# Designing a minibinder against a Nitrospira nucleotidyltransferase domain-containing protein

The target was a nucleotidyltransferase domain-containing protein from unclassified Nitrospira.

Target sequence: MATPVTTTVDRARLTAIADRLRRDYGAARIILFGSAARDMVTAHSDIDLLVIAETRERFYERAASVLRTVRELSYGLPLAPIVLTAKELQARLDRGDQFMAEVVGTGVDL

Starting binder, 80 residues: PNFNMSEEEREKLLEEFRQDAKLVVKAMLKTGGLEYVKELTDEDIDIIVEKLAKAYPSLDKEKLLKIFRDVLEKMVAAAQ

Co-folded model of the target and the binder:
Amino acid sequence: MATPVTTTVDRARLTAIADRLRRDYGAARIILFGSAARDMVTAHSDIDLLVIAETRERFYERAASVLRTVRELSYGLPLAPIVLTAKELQARLDRGDQFMAEVVGTGVDL
Amino acid sequence: PNFNMSEEEREKLLEEFRQDAKLVVKAMLKTGGLEYVKELTDEDIDIIVEKLAKAYPSLDKEKLLKIFRDVLEKMVAAAQ
Repeated sequence: MATPVTTTVDRARLTAIADRLRRDYGAARIILFGSAARDMVTAHSDIDLLVIAETRERFYERAASVLRTVRELSYGLPLAPIVLTAKELQARLDRGDQFMAEVVGTGVDL
Repeated sequence: PNFNMSEEEREKLLEEFRQDAKLVVKAMLKTGGLEYVKELTDEDIDIIVEKLAKAYPSLDKEKLLKIFRDVLEKMVAAAQ
């Protein structure tokens, strides 16, 4: 009785979300991280995404825009997007942001 | 005749908005940290709610703003 438990939730659905973000939000890269990337999702877990996109939106606008863009695909998923430009990601890595380094190094590209 | 949606339909949509607000606040906490979220101005909050409210055109924007502020306050308090 060694059936593998769960890859994480709904990878076809996450792939569709990533495709919509590429198409309609202009995302260049979408990285799944956190418990969903480690196949450790519980009832209280978020679905964590890092979205790299060339946006001119201010930080406080971005999550709302992402959630609206994928609303039809993400219904029922507790999607928690972090949205950075490539320049912003690089600046964080350059100053030693260990959290972002871990996300980029160990996250799952969608 | 008043053809407004039923109170039950309205409450369902308000709860959906509340969940969207929670996800947005959570994302901002993860992106910018607690200090960033605590420094949001009323104008910043208005802009966020305006974007979210586009999915809820039948709901009163002032009520949505009140819900978002409630969510924000509670989540900031819980994160401290």

All structures and outcomes described here were predicted by computation, and none was measured in an experiment.

## 1. A27Y

With A27Y, the modelled interaction got much weaker. The binder's A27, in helix 1, had rested against the target's P81, and the tyrosine variant could not be placed on the target with confidence. A large, rigid ring probably had too little room where a methyl group had been. The starting design remained the running best.

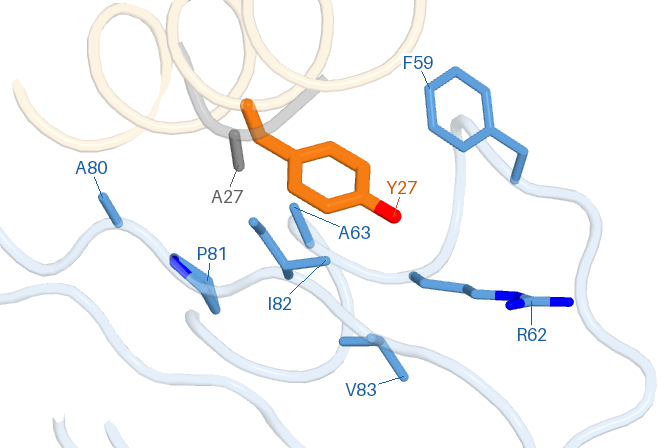
Close-up of A27Y near target F59, A63, P81 and I82, with the old side chain in gray, the new one in orange and target residues in blue. Throughout, dashed lines are the polar contacts of just the one model drawn; some don't hold up in repeat predictions, and the text doesn't count them.

## 2. L52H

L52H made the modelled interaction far weaker and was dropped. Leucine at this helix 3 position had touched the target's A64, whereas histidine gave no reliable model of the complex. A flat, polar ring may be a poor substitute for an aliphatic side chain on such a nonpolar spot.

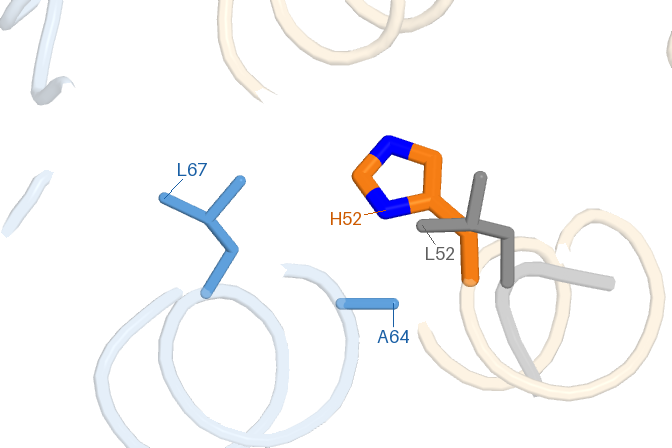
The L52H mutation beside target A64 and L67.

## 3. I47T

After I47T, the modelled interaction was essentially unchanged. Threonine in helix 3 lay against the target's Y60 and E61, as isoleucine had. Elsewhere, binder K51 reached target A64, and binder K30 lost its salt bridge to target D46. Position 47 seemed to tolerate a smaller, more polar branched residue, but the running best kept isoleucine.

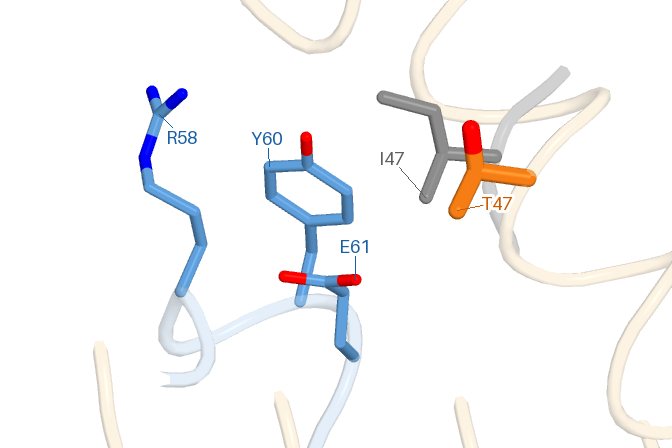
The I47T mutation with target R58, Y60 and E61.

## 4. K54E

The modelled interaction got stronger with K54E. The binder's K54, in helix 3, had lain against the target's R68, putting like charges side by side. Glutamate kept that contact and added a salt bridge, so the gain plausibly came from supplying the opposite charge. This variant became the running best.

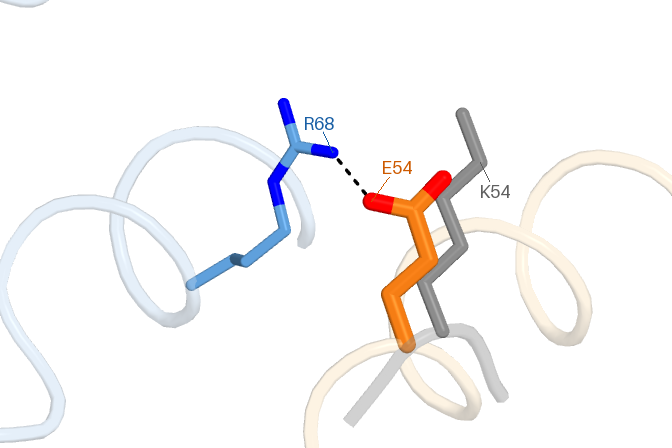
The K54E mutation next to target R68.

## 5. L23I

L23I left the modelled interaction about where it was. Leucine in helix 1 had touched the target's P78 and L79, while isoleucine met the target's L67 instead, and binder K30 picked up target A80. One set of nonpolar contacts was apparently traded for another of similar value, and L23 stayed.

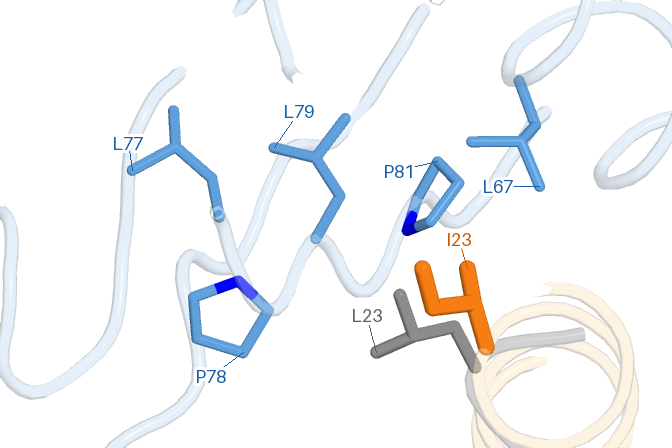
The L23I mutation among target L67, L77, P78, L79 and P81.

## 6. V24L

V24L weakened the modelled interaction sharply. The binder's V24, in helix 1, had sat against A63 and A64 on a target helix, and with leucine the binding arrangement became uncertain. Leucine branches one carbon farther from the backbone than valine, which may put its bulk in the wrong place for this close approach. The mutation was discarded.

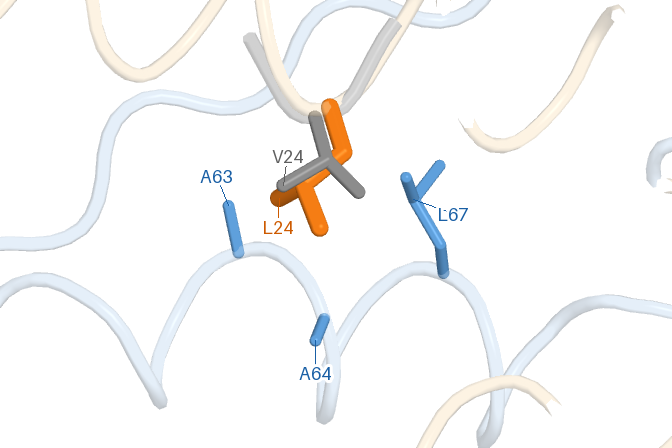
The V24L mutation facing target A63, A64 and L67.

## 7. A27Q

With A27Q, the modelled interaction became much weaker. Alanine had only grazed the target's A63 and P81, and the glutamine variant yielded no dependable placement. In this version of the binder, the longer polar side chain may have found no comfortable fit. The running best kept A27.

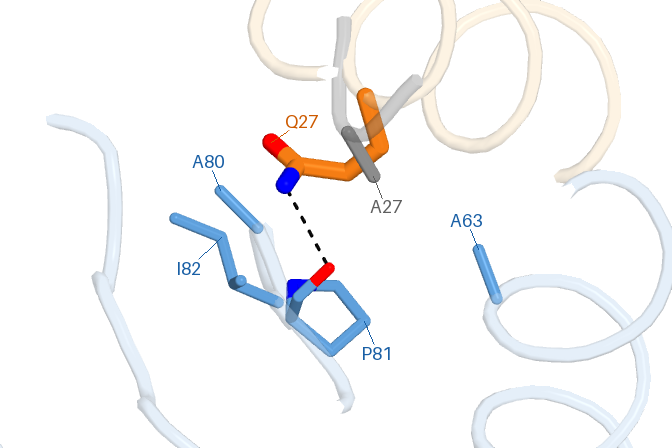
The A27Q mutation near target A63, A80, P81 and I82.

## 8. V24L+K51F+E54D

The combination V24L+K51F+E54D left the modelled interaction far weaker and was set aside. Beforehand, binder V24 had touched target A63 and A64, binder K51 had formed salt bridges with target E57 and E61, and binder E54 had paired with target R68. No trustworthy complex emerged afterwards. V24L had already caused a similar loss alone, so the separate effects of removing the charge at 51 and shortening the acid at 54 could not be read.

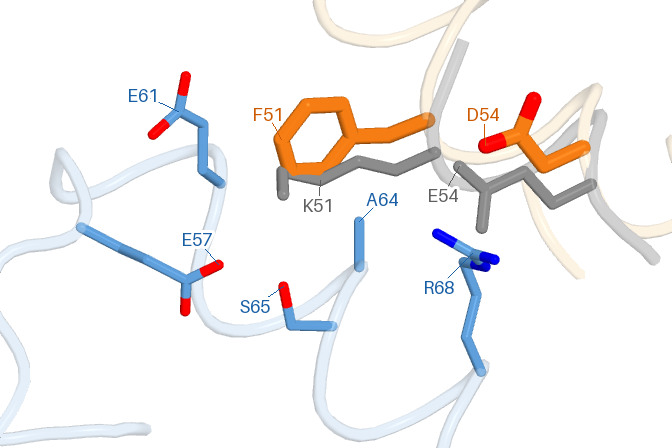
The K51F and E54D mutations with target E57, E61, A64, S65 and R68.

## 9. G32E

G32E strengthened the modelled interaction. Glycine in helix 1 had hardly reached the target's F59, whereas glutamate lay against that ring and formed a salt bridge with the target's R92. Binder M28 also gained contact with F59, while binder K30 left target I82. Glutamate likely suited the site because its methylene groups could cover an aromatic surface while its tip reached the arginine. The variant became the running best.

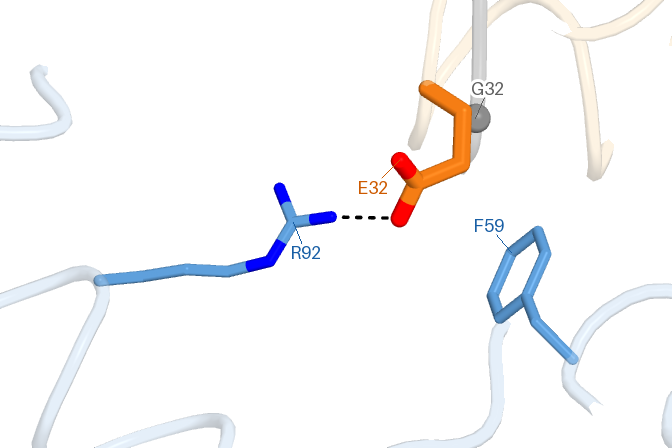
The G32E mutation beside target F59 and R92.

## 10. A27Q

On the binder carrying E32, A27Q made the modelled interaction much weaker. Glutamine pressed against the target's A63, P81 and I82, which alanine had merely brushed, but its amide formed no hydrogen bond to the target. Binder L23 lost target A80, and binder K30 lost its salt bridge to target D46. An unpaired polar group among nonpolar residues may have cost more than the closer contact returned, and the mutation was not kept.

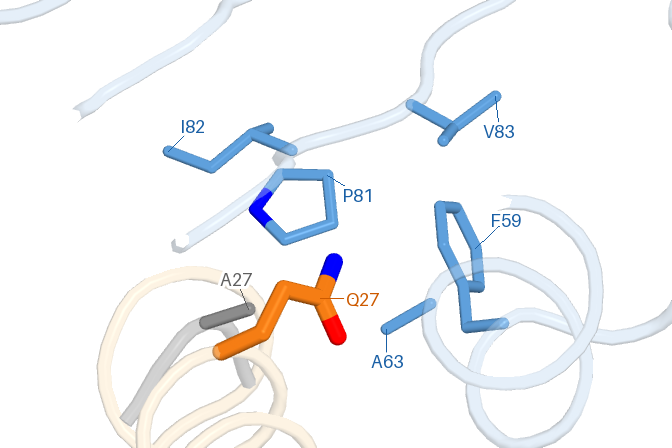
The A27Q mutation with target F59, A63, P81, I82 and V83.

## 11. E32D

A large weakening of the modelled interaction followed E32D. Aspartate still touched the target's F59, but the salt bridge to target R92 was gone. Binder A27 and K30 gained contacts with target P81 and I82, respectively, while binder L23 lost target L79 and A80 and binder M28 lost F59. With the same charge but one methylene fewer, aspartate was probably too short for the arginine. E32 was retained.

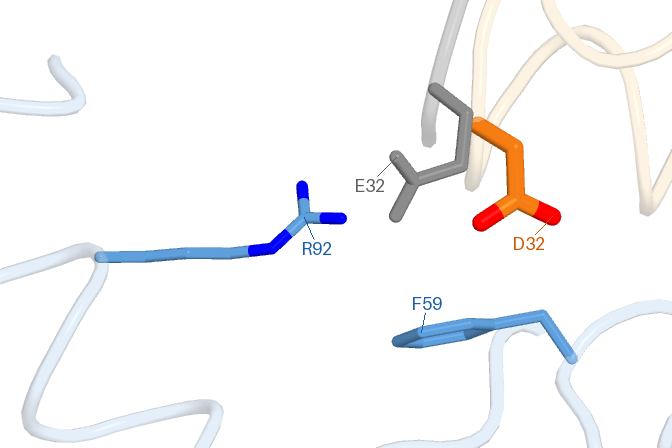
The E32D mutation near target F59 and R92.

## 12. M28Y+I48F+A55E

Under M28Y+I48F+A55E, the modelled interaction got weaker. In helix 1, methionine had covered the target's F59 and Y60; tyrosine touched F59 and A63 and hydrogen-bonded to the F59 backbone. In helix 3, F48 met target Y60 as isoleucine had, and E55 formed salt bridges with target R68 and R71, where alanine had only skimmed R71.

Other contacts appeared, including a hydrogen bond from binder Y36 to target Y60. However, binder E16 lost its salt bridge to R71, binder V24 left target A64, and binder T31 left F59. The new contacts may have come at the expense of established ones, though no single mutation could be blamed. None was carried forward.

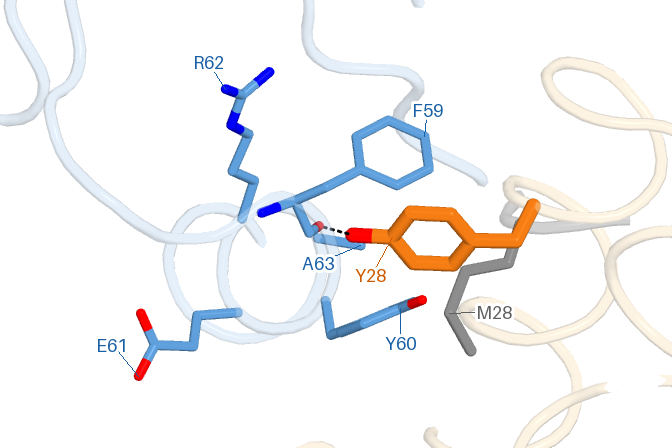
The M28Y mutation with target F59, Y60, E61, R62 and A63.

## 13. T31V

T31V made the modelled interaction much stronger. Like threonine, valine in helix 1 sat against the target's F59 and I82 and kept a backbone hydrogen bond to target R92. Binder D20 and L52 gained contact with target L67, while binder K26 lost a close contact with target D46 and binder K30 lost its salt bridge to it.

Valine has nearly the shape of threonine, with a methyl in place of the hydroxyl. The gain plausibly came from no longer burying a polar group in a hydrophobic site, although the contacts alone did not explain its size. This variant became the running best.

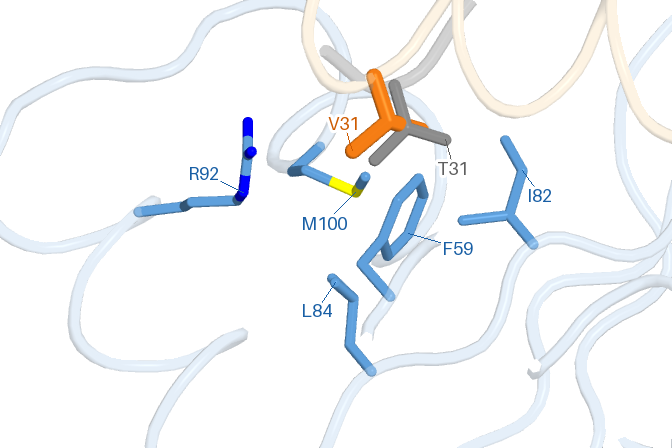
The T31V mutation among target F59, I82, L84, R92 and M100.

## 14. A27Q

With V31 in place, A27Q produced no appreciable change in the modelled interaction. Alanine had lightly touched the target's F59, A63, P81 and I82. Glutamine now lay against target A80 and hydrogen-bonded to its backbone. Finding a partner for the amide may explain why a previously costly mutation was tolerated here. With no clear gain, the running best kept alanine.

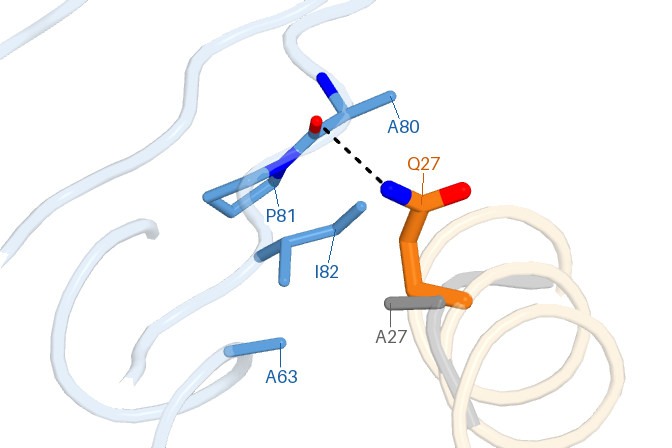
The A27Q mutation beside target A63, A80, P81 and I82.

## 15. D44E

The modelled interaction held roughly steady with D44E. Aspartate in helix 3 had both touched the target's Y60 and hydrogen-bonded to it, and glutamate kept only the touch. Losing the bond carried no evident cost in this binder, but nothing was gained, so D44 stayed.

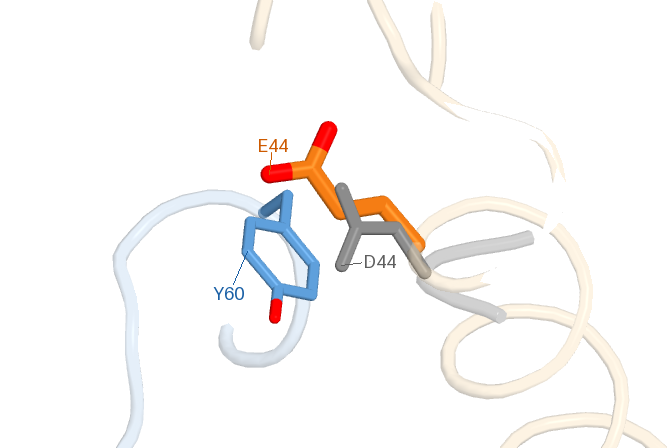
The D44E mutation next to target Y60.

## 16. K51E

K51E greatly weakened the modelled interaction. Lysine in helix 3 had formed salt bridges with the target's E57 and E61, despite lying near the positive target R68. Glutamate paired with R68, touched target A64 and S65, and hydrogen-bonded to S65, but it gave up the original bridges and brought a negative charge close to E57. Pairing with the target's acids appeared to matter more here than pairing with its arginine, and the mutation was rejected.

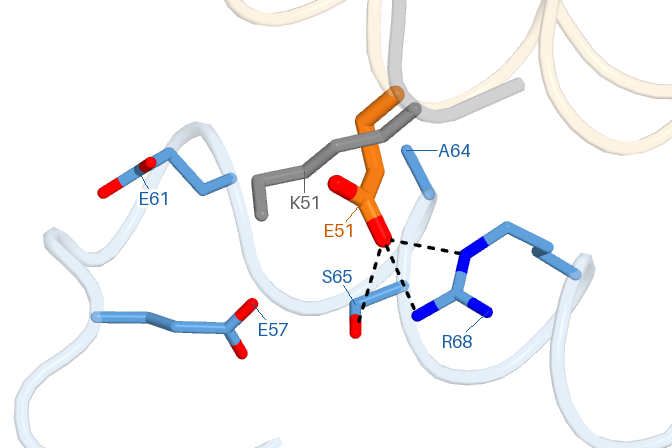
The K51E mutation among target E57, E61, A64, S65 and R68.

## 17. K51R

The modelled interaction got weaker with K51R. Arginine preserved the salt bridges to target E57 and E61, but lay against target A64 and S65 instead of along E61, and hydrogen-bonded to S65. These contacts offered no clear reason for the loss. Positive charge alone was apparently not enough, and the running best kept lysine.

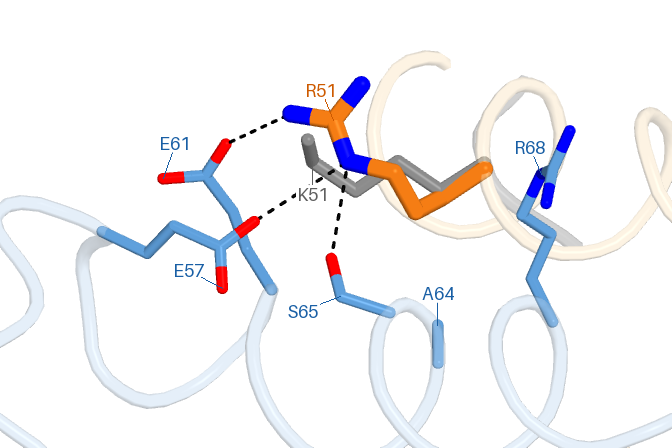
The K51R mutation among target E57, E61, A64, S65 and R68.

## 18. V24I+A27Q+K30R

Together, V24I+A27Q+K30R made the modelled interaction stronger. All lay in helix 1. I24 kept valine's contacts with target A63 and A64 and extended to L67; unlike leucine, it retained valine's branching next to the backbone. Q27 replaced alanine's faint contacts, lying against target A80 and I82 and hydrogen-bonding to target D48 and the A80 backbone. R30 matched lysine's salt bridge to D48 and contact with target F99.

Elsewhere, binder L23 reached target D46, binder K26 paired with D48, and binder V31 touched target M100, while binder L52 left A64. Wider nonpolar contact and a better-satisfied amide may both have helped, but the credit could not be divided. All three mutations entered the running best.

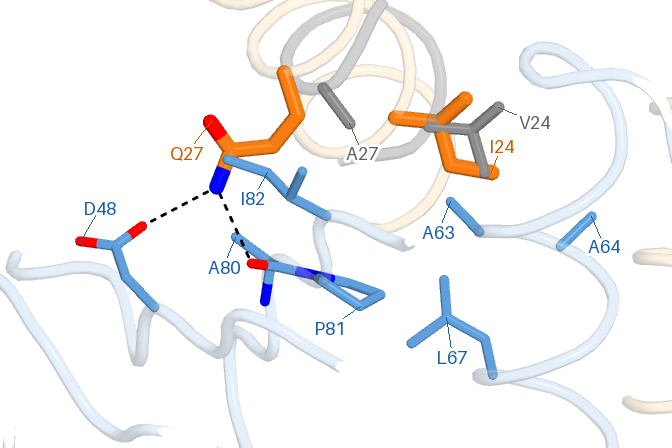
The A27Q and V24I mutations with target D48, A63, A64, L67, A80, P81 and I82.

## 19. D44E

On this running best, D44E made the modelled interaction far weaker. Aspartate had still touched and hydrogen-bonded to the target's Y60, and the glutamate variant could not be positioned with any certainty. The contacts did not reveal why a mutation tolerated in variant 15 was so costly here, but its effect evidently depended on the rest of the binder. D44 was kept.

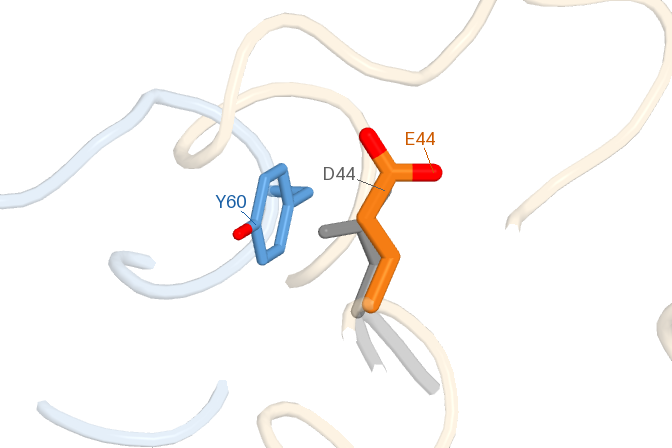
The D44E mutation near target Y60, with the variant laid onto the earlier design's pose.

## The final design and what the target wants

The best design overall was variant 18, carrying V24I+A27Q+K30R+T31V+G32E+K54E. Its modelled interaction was much stronger than that of the starting design, and its interface was predicted with confidence.

Final binder sequence: PNFNMSEEEREKLLEEFRQDAKLIVKQMLRVEGLEYVKELTDEDIDIIVEKLAEAYPSLDKEKLLKIFRDVLEKMVAAAQ

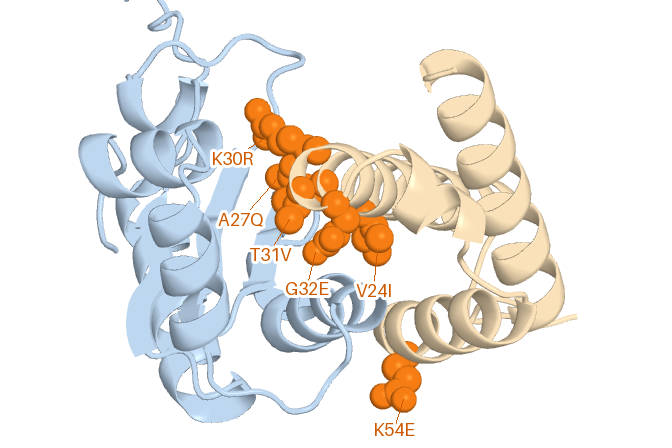
The whole final complex, with the target in pale blue, the binder in pale orange and side chains that differ from the start as orange spheres.

The predictions favored a closely fitted nonpolar center on binder helix 1. Valine at 31 suited the target's F59, I82 and M100, and valine or isoleucine at 24 suited the target helix around A63 and A64, with binder L52 alongside at target L67. Binder M28, Y36, L40, I47 and I48 gathered around target Y60, which hydrogen-bonded to binder D44, though several of these positions were never tested alone.

Around that center, the predictions favored matching charges of suitable length: glutamate at 32 for target R92, glutamate at 54 for target R68, and lysine at 51 for target E57 and E61. In the final model, binder K26 and R30 also met the acidic patch at target D46 and D48, and binder E16 paired with target R71.

The predictions disfavored tyrosine at 27, histidine at 52, leucine at 24, aspartate at 32, and glutamate or arginine at 51. Glutamate at 44 was at best neutral. Glutamine at 27 was tolerated only in binders carrying V31, where its amide found a hydrogen-bond partner on the target.